# Design review: a minibinder for a putative N(4)-(beta-N-acetylglucosaminyl)-L-asparaginase

Target sequence, from Enterobacterales: MCAAIIATWRMALDGVENAMSQLHEGASISDAVQLAVMNVEDNPLFHSVGNGGLPNENGKVELDAAWMDGNTLNYGAVMAVEGLKNPIAVARKLSGKQRNNVLAGEGALQYAINNQFAMRNNLSSLSLKKWKEQLVIETNHETQEAYDGHDTVCILGAKNGEVIAGLSTSGLFMKHAGRVGDTPIIGSGCYADSDIGSAAATGVGEDIMKGCLSYEIVRLMEHMSPQQACTAALAQHQKRLQRSKNIIGSMSVIALNKEGEWGAATTKNEFSFVVGQDEGSTEVWISSCEEGKVSNTRASDEWLKKYADALKHGSGN

Starting minibinder, 66 residues: MYEKLKEVVDEHKDRLSPEDYEILMDMAEVLAEGSPDDEVYKHLGSSFFSVFKSILRFFGIYLEDD

Predicted starting complex, target first:
């Protein structure tokens, strides 16, 4: 086995399938991971990443993305930036800089323009409609439910000991302008170290970042399997969060070591993820948590059909 | 002022996708037709103009009007 990819959410399936095909044709793991993230960023059907992303309180689609190269520990990120076609590509380019490798807002946009990165209006007709509808609800002083749009695409790749992480999200619907979740915060949204492996997280970013969750998972993988590390880190962090007596948000994690072994864990009843390996088809898996016990199983045909139906109605992730 | 926005969108149609063109024209129309009596419209109108300007800016189109 020389290559493996694990990615959060079923929405990554098509991108990972294509990325595995490119790896078989000789692509680097870095190029394959970027391609898989861009596949999700470009698809307007996914309302938590790139094109068609749900906007902030002011109707603007502010994006976060991160890139980490485990061989060098080089890290790049963009935060709360509008107008990028593929924020992951900008994050990867920034990762090569010794200084100024994380840029936010207008500075990130101007950097991307000056370096001739492709631009896109990510506010789709549907996302605009949803924003207008939510403004009516809030203006009329009706009970407002915060959306649980915490679905980050996180893609971890390993090939011949080279470990890469790439992440992209549009964040929370109706978020405060300038809100940044865990995704572009190193050690929280992801971490990658080719001597060990990589990890990434998706869910309620404000809770994820409190534990430096991805960094802890990578450190645990020095001494245990990716699955054991995901399960242990998530359980311990939930316990630590109980001190505040706040409602603890949902969190899901994935990990991949340098040998291509993987793990996944969640606090949810259902967290889909995608696994691609050299000697098999790319597969959808479901992680679930029942009474504190995490289990991972392949998605059934029935589950896949339900997902396809949900996607037609604008609710798939 | 807002009728001028439709002209700007039309002048730069070749830089815009069909979906972006329609979104921008719809926003310009809402801004031009405005209803000052609607509290939702007052908030929506201000945000609409800001979003409208941002989208144009992504494609190198700058409005000089304040």
């Amino acid at each position: 086995m020389c290559a493996a990819i694990i990615a959060t959410w079923r929405m990554a399936l098509d991108g990972v399938e294509n990325a595995m095909s490119q790896l078989h044709e000789g692509a680097s793991i870095s190029d394959a991971v970027q391609l898989a993230v861009m596949n999700v960023e470009d698809n307007p059907l996914f309302h938590s990443v790139g094109n068609g992303g749900l906007p902030n309180e002011n109707g603007k689609v502010e994006l976060d993305a991160a890139w980490m190269d485990g061989n060098t520990l080089n890290y790049g990120a963009v935060m709360a930036v509008e107008g990028l076609k593929n924020p992951i590509a900008v994050a990867r380019k920034l990762s090569g800089k010794q200084r100024n490798n994380v840029l936010a807002g207008e500075g990130a946009l101007q950097y991307a323009i000056n370096n001739q990165f492709a631009m896109r209006n990510n506010l789709s007709s549907l996302s605009l409609k949803k924003w207008k509808e939510q403004l009516v609800i809030e203006t009329n002083h009706e009970t407002q439910e915060a959306y649980d749009g915490h679905d980050t695409v996180c893609i971890l790749g390993a090939k011949n000991g080279e470990v890469i992480a790439g992440l992209s999200t549009s964040g929370l619907f109706m978020k405060h302008a300038g809100r940044v979740g865990d995704t572009p915060i190193i050690g929280s949204g992801c971490y990658a170290d080719s001597d060990i492996g990589s990890a990434a997280a998706t869910g309620v970013g404000e809770d994820i970042m409190k534990g430096c969750l991805s960094y802890e998972i990578v450190r645990l993988m020095e001494h245990m399997s990716p699955q054991q590390a995901c399960t242990a880190a998530l359980a311990q962090h939930q316990k630590r969060l109980q001190r505040s007596k706040n409602i603890i948000g949902s969190m899901s994690v994935i990990a991949l070591n340098k040998e291509g072994e993987w793990g996944a864990a969640t606090t949810k009843n259902e967290f889909s993820f995608v696994v691609g390996q050299d000697e098999g088809s790319t597969e959808v898996w479901i992680s679930s948590c029942e009474e504190g016990k995490v289990s991972n199983t392949r998605a059934s045909d029935e589950w896949l059909k339900k997902y396809a139906d949900a996607l037609k109605h604008g609710s798939g992730n | 002022m807002y009728e001028k926005l439709k002209e700007v969108v039309d002048e730069h149609k070749d830089r815009l996708s069909p979906e972006d063109y329609e979104i921008l024209m719809d926003m310009a129309e809402v801004l031009a037709e405005g209803s000052p009596d609607d509290e939702v419209y007052k908030h929506l109108g201000s945000s609409f103009f800001s979003v409208f300007k941002s989208i144009l800016r992504f494609f190198g189109i700058y409005l000089e009007d304040d």

The site on this putative asparaginase combines a helical face bearing S125, L128, W131, K132, L135 and T139 with loops around K60, E82 and N121, and nearby E106. Binder helix 2 meets the stretch from N121 to L128, while helix 3 runs from T139 past W131 to the loops. All structures and outcomes here are computed rather than measured, so every effect on binding is a prediction.

## Candidate 1: E19N + I23Y + S47Y

This candidate is predicted to bind worse than the starting design. Shortening binder E19 to asparagine removes its hydrogen bonds to target S125. Y23 trades contact with target S124 for a backbone hydrogen bond to L123, while Y47 stays against target W131. Binder D20 and M27 also lose their partners, suggesting that helix 2 sits less well.

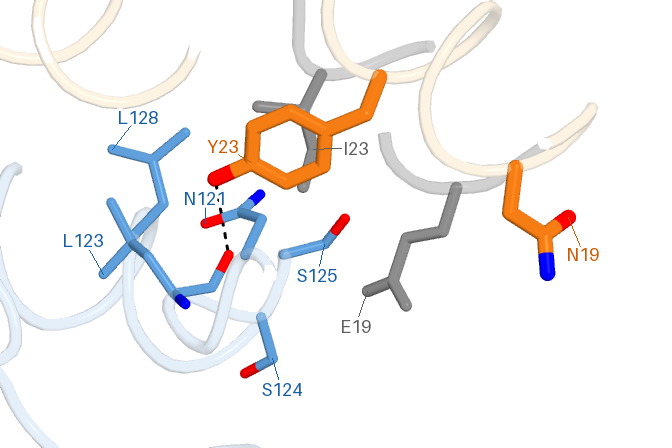
I23Y and E19N near target L123, S124 and S125, with old side chains gray, new ones orange and target residues blue. Only one of the repeated predictions is pictured each time, with dashes for its possible hydrogen bonds; the description keeps to bonds found in a majority of the models.

## Candidate 2: I23V + M27L + V30F

The modelled interface improves, and these mutations are carried forward in the running best. The smaller V23 touches target S125 as well as S124, L27 retains target L128, and F30 has no lasting partner. Binder D26 now meets target L128 and forms a salt bridge with K132. Compact aliphatic residues may help helix 2 settle, though no mutation is isolated.

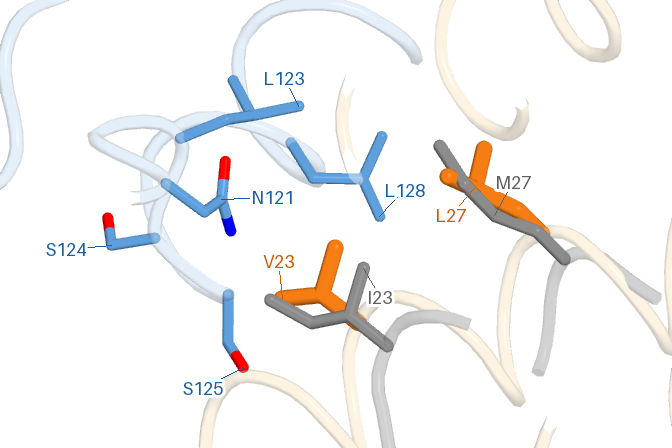
I23V and M27L beside target S124, S125 and L128.

## Candidate 3: S47L + F58I + F59L

The calculation strongly disfavors this combination. The binder shifts: L47 reaches target G59 and K60, position 58 moves to target M119 and R120, and L59 makes no sustained contact. Binder L44 and F48 lose target L135 and W131 respectively, and that lost hydrophobic packing may explain the cost.

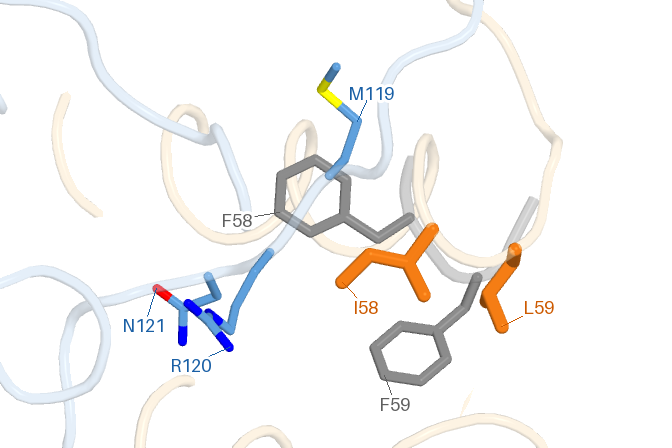
F58I and F59L near target M119, R120 and N121, with the old binder laid onto the new pose.

## Candidate 4: E19L + I55R + F58E

These mutations are expected to hurt badly. The binder cannot be placed reliably, so its new contacts are unknown. Leucine cannot reproduce E19's side-chain hydrogen bond to the target S125 backbone, and two hydrophobic residues that lay against target N121 become charged. Either change could contribute.

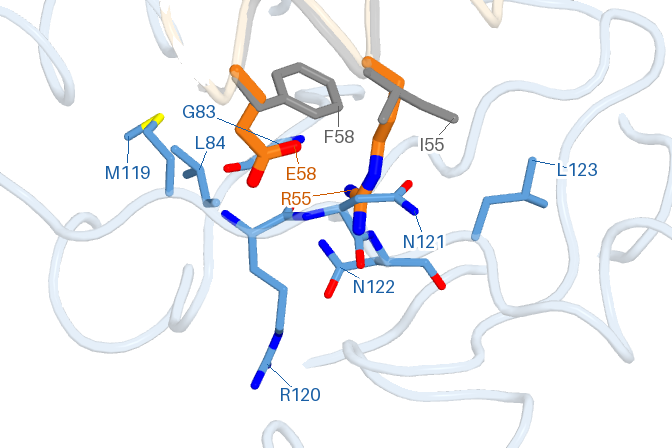
F58E and I55R laid onto the earlier pose, near target G83, M119, R120 and N121.

## Candidate 5: E19T + R57S + F58G

Here the modelled interface deteriorates. T19 only grazes target S124 and S125, S57 gives up the salt bridge to target E106, and G58 has no side chain to cover target E82, G83 and N121. All three replacements appear too short to maintain the original interactions.

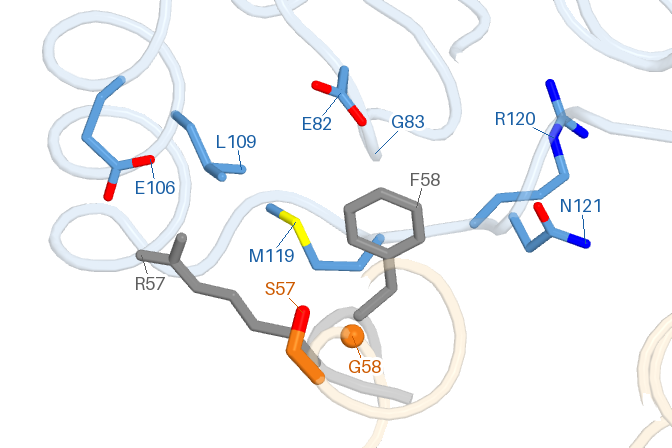
F58G and R57S near target E82, G83, E106 and N121.

## Candidate 6: E19R + L44Q + V51S

Predicted binding is about the same, and the running best stands. R19 replaces the bond to target S125 with hydrogen bonds to N51 and the N121 backbone. Q44 still rests against target L135. S51 loses target K60 and W131 but bonds to the G59 backbone. The new polar contacts plausibly offset the losses.

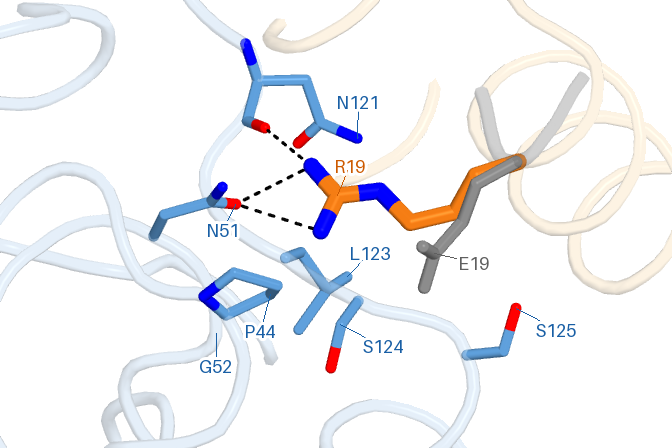
E19R among target N51, N121, S124 and S125.

## Candidate 7: D20Q + F48I + S50D

This set is predicted to bind far worse, and it yields no dependable bound arrangement. In the running best, D20 bonds to target N121, S50 bonds to target K60, and F48 spans target W131, K132 and L135. Removing that broad aromatic surface is a plausible cause, but the effects cannot be separated here.

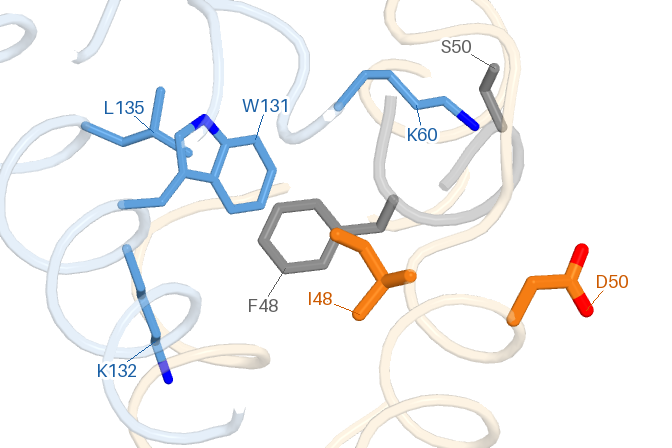
F48I and S50D with target K60, W131, K132 and L135.

## Candidate 8: E22Y + V40L + F58Y

The calculation finds little difference, so none of these is kept. Y58 preserves the phenylalanine's contacts and adds a hydrogen bond to target E82. Meanwhile, Y22 touches target S125 without the former hydrogen bond, and L40 loses target T139 and only brushes V136. Gains and losses may cancel.

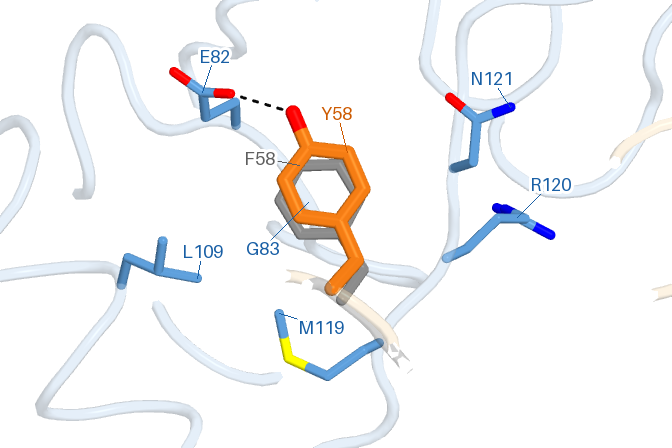
F58Y beside target E82, G83 and N121.

## Candidate 9: V40K + G45A + F58I

This combination is predicted to bind better and becomes the running best. I58 leaves target E82, keeps G83 and N121, and adds M119 and R120, suggesting that a branched hydrophobic residue suits these loops. K40 retains target T139 but not V136. A45 has no persistent target contact, though alanine may stabilize helix 3 relative to glycine. F58I also appears in the strongly disfavored candidate 3, so the accompanying mutations or background matter.

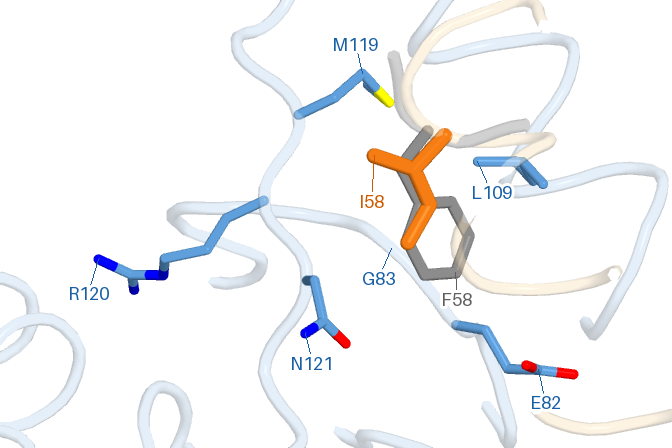
F58I among target E82, G83, M119, R120 and N121.

## Candidate 10: Y2V + D26M + S50D

Expected binding stays roughly level with the new running best, which is retained. M26 exchanges the salt bridge to target K132 for packing along S125, L128 and K129. Binder E33 picks up a salt bridge to that lysine and F30 gains packing, perhaps compensating. D50 loses the hydrogen bond to target K60, and position 2 remains outside the interface.

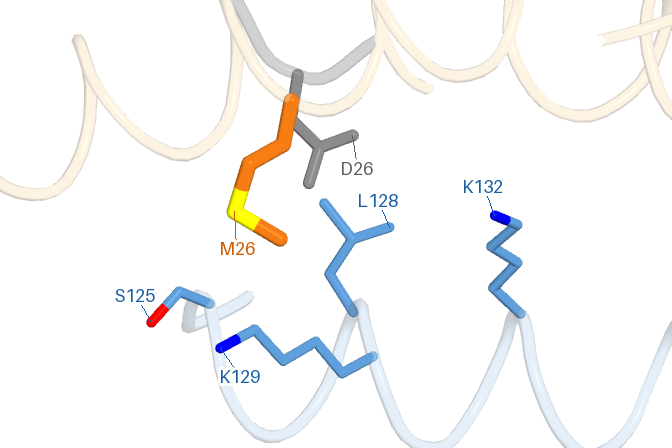
D26M beside target S125, L128, K129 and K132.

## Candidate 11: E19Q + D26W + R57D

These changes are expected to hurt. Q19 still touches target S124 but no longer bonds to S125. W26 lies against target L128 and K129 without the K132 salt bridge, and D57 cannot pair with the acidic target E106. Losing both charge pairs without replacement is a likely contributor.

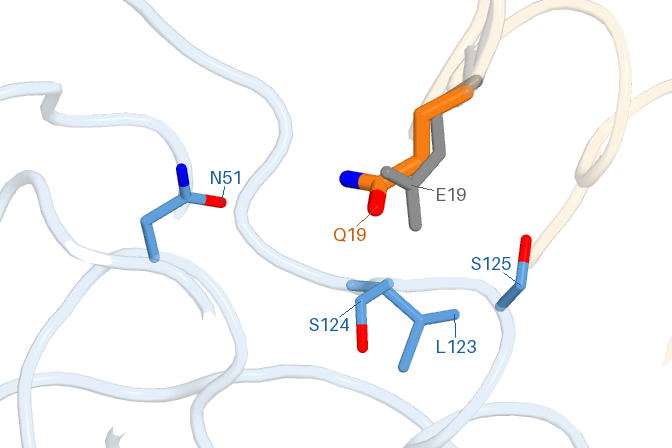
E19Q near target S124 and S125.

## Candidate 12: L5M + E22L + D26M

The modelled interface deteriorates sharply. The binder moves, M26 holds neither target L128 nor K132, and L22 loses an already faint contact with target S125. Binder position 5 is off the interface before and after. Since D26M is tolerated in candidate 10, the combination seems responsible, although the contacts do not explain the movement.

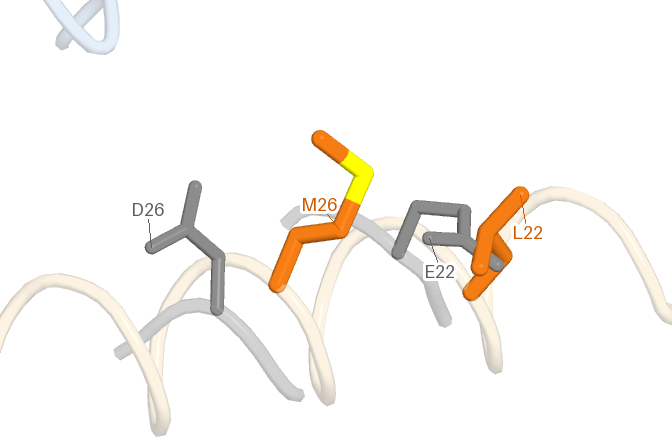
D26M and E22L with the old binder laid onto the new pose and no target residue close enough to draw.

## Candidate 13: F48E + S54T + I58V

Much worse binding is predicted for this set. E48 stays against target W131 and gains a salt bridge to K132, T54 switches from target K60 to E82, and V58 loses target G83 and N121. The added polar interactions apparently cannot replace the packing of the larger hydrophobic side chains.

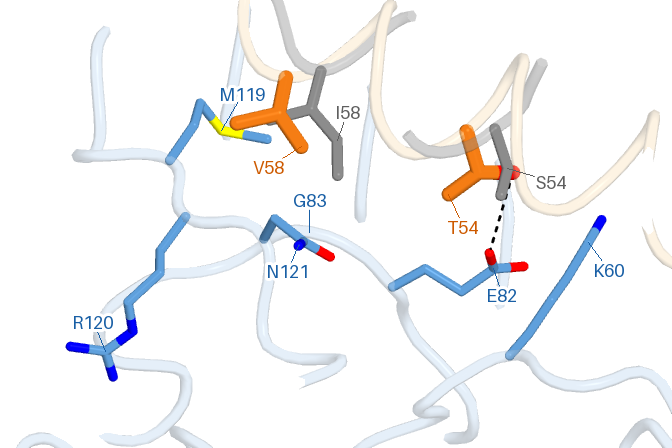
I58V and S54T near target K60, E82, G83 and N121.

## Candidate 14: S47V + S54Y + I58Y

This candidate is heavily disfavored by the calculation. V47 adds target N58 and Y54 adds target E82, while Y58 gives up target M119 and R120. Tyrosine at 58 is tolerated in candidate 8, so two rings a helical turn apart may crowd the loops. The contacts alone do not account for so large a drop.

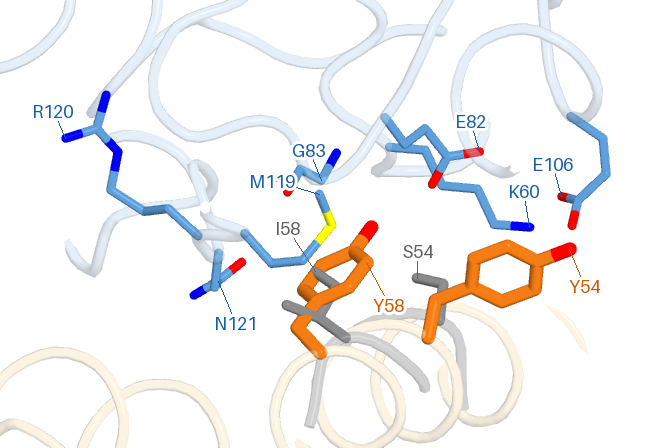
I58Y and S54Y near target K60, E82, M119 and R120.

## The resulting design

Candidate 9 is the best overall. It carries I23V + M27L + V30F + V40K + G45A + F58I, has a confidently modelled interface, and is predicted to bind better than the start.

Final sequence: MYEKLKEVVDEHKDRLSPEDYEVLMDLAEFLAEGSPDDEKYKHLASSFFSVFKSILRIFGIYLEDD

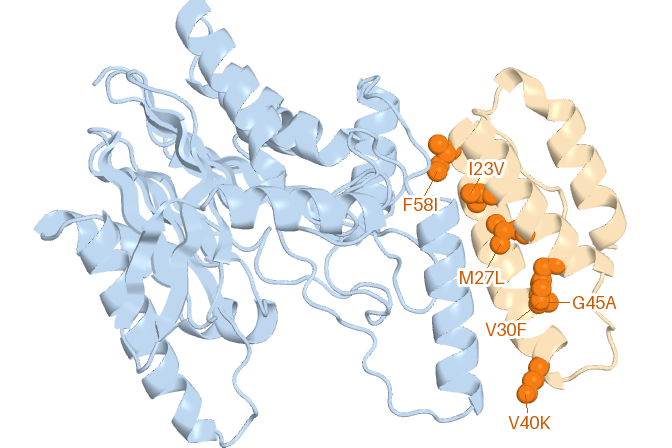
The whole final complex, with the target pale blue, the binder pale orange and side chains that differ from the start as orange spheres.

## What this target wants from a binder

Because the mutations come in groups, preferences at single positions are inferences. On binder helix 2, the predictions favor compact V23 and L27 against target S124, S125 and L128. Position 19 appears to need a long hydrogen-bonding side chain, with glutamate retained and arginine tolerated. An acidic partner for target K132 also seems useful, whether binder D26 or E33 supplies it.

On helix 3, the predictions favor aromatic F48 against target W131, positive R57 opposite target E106, and hydrophobic I55 and I58 around target N121. Binder K40 and L44 cover target T139 and L135, and positions 44, 50 and 51 show some tolerance for polar replacements.

The calculations argue against enlarging binder S47 or S54, replacing F48 or R57, and making position 58 charged or smaller than isoleucine. Every candidate containing such a change is predicted to bind worse, even when it adds contacts.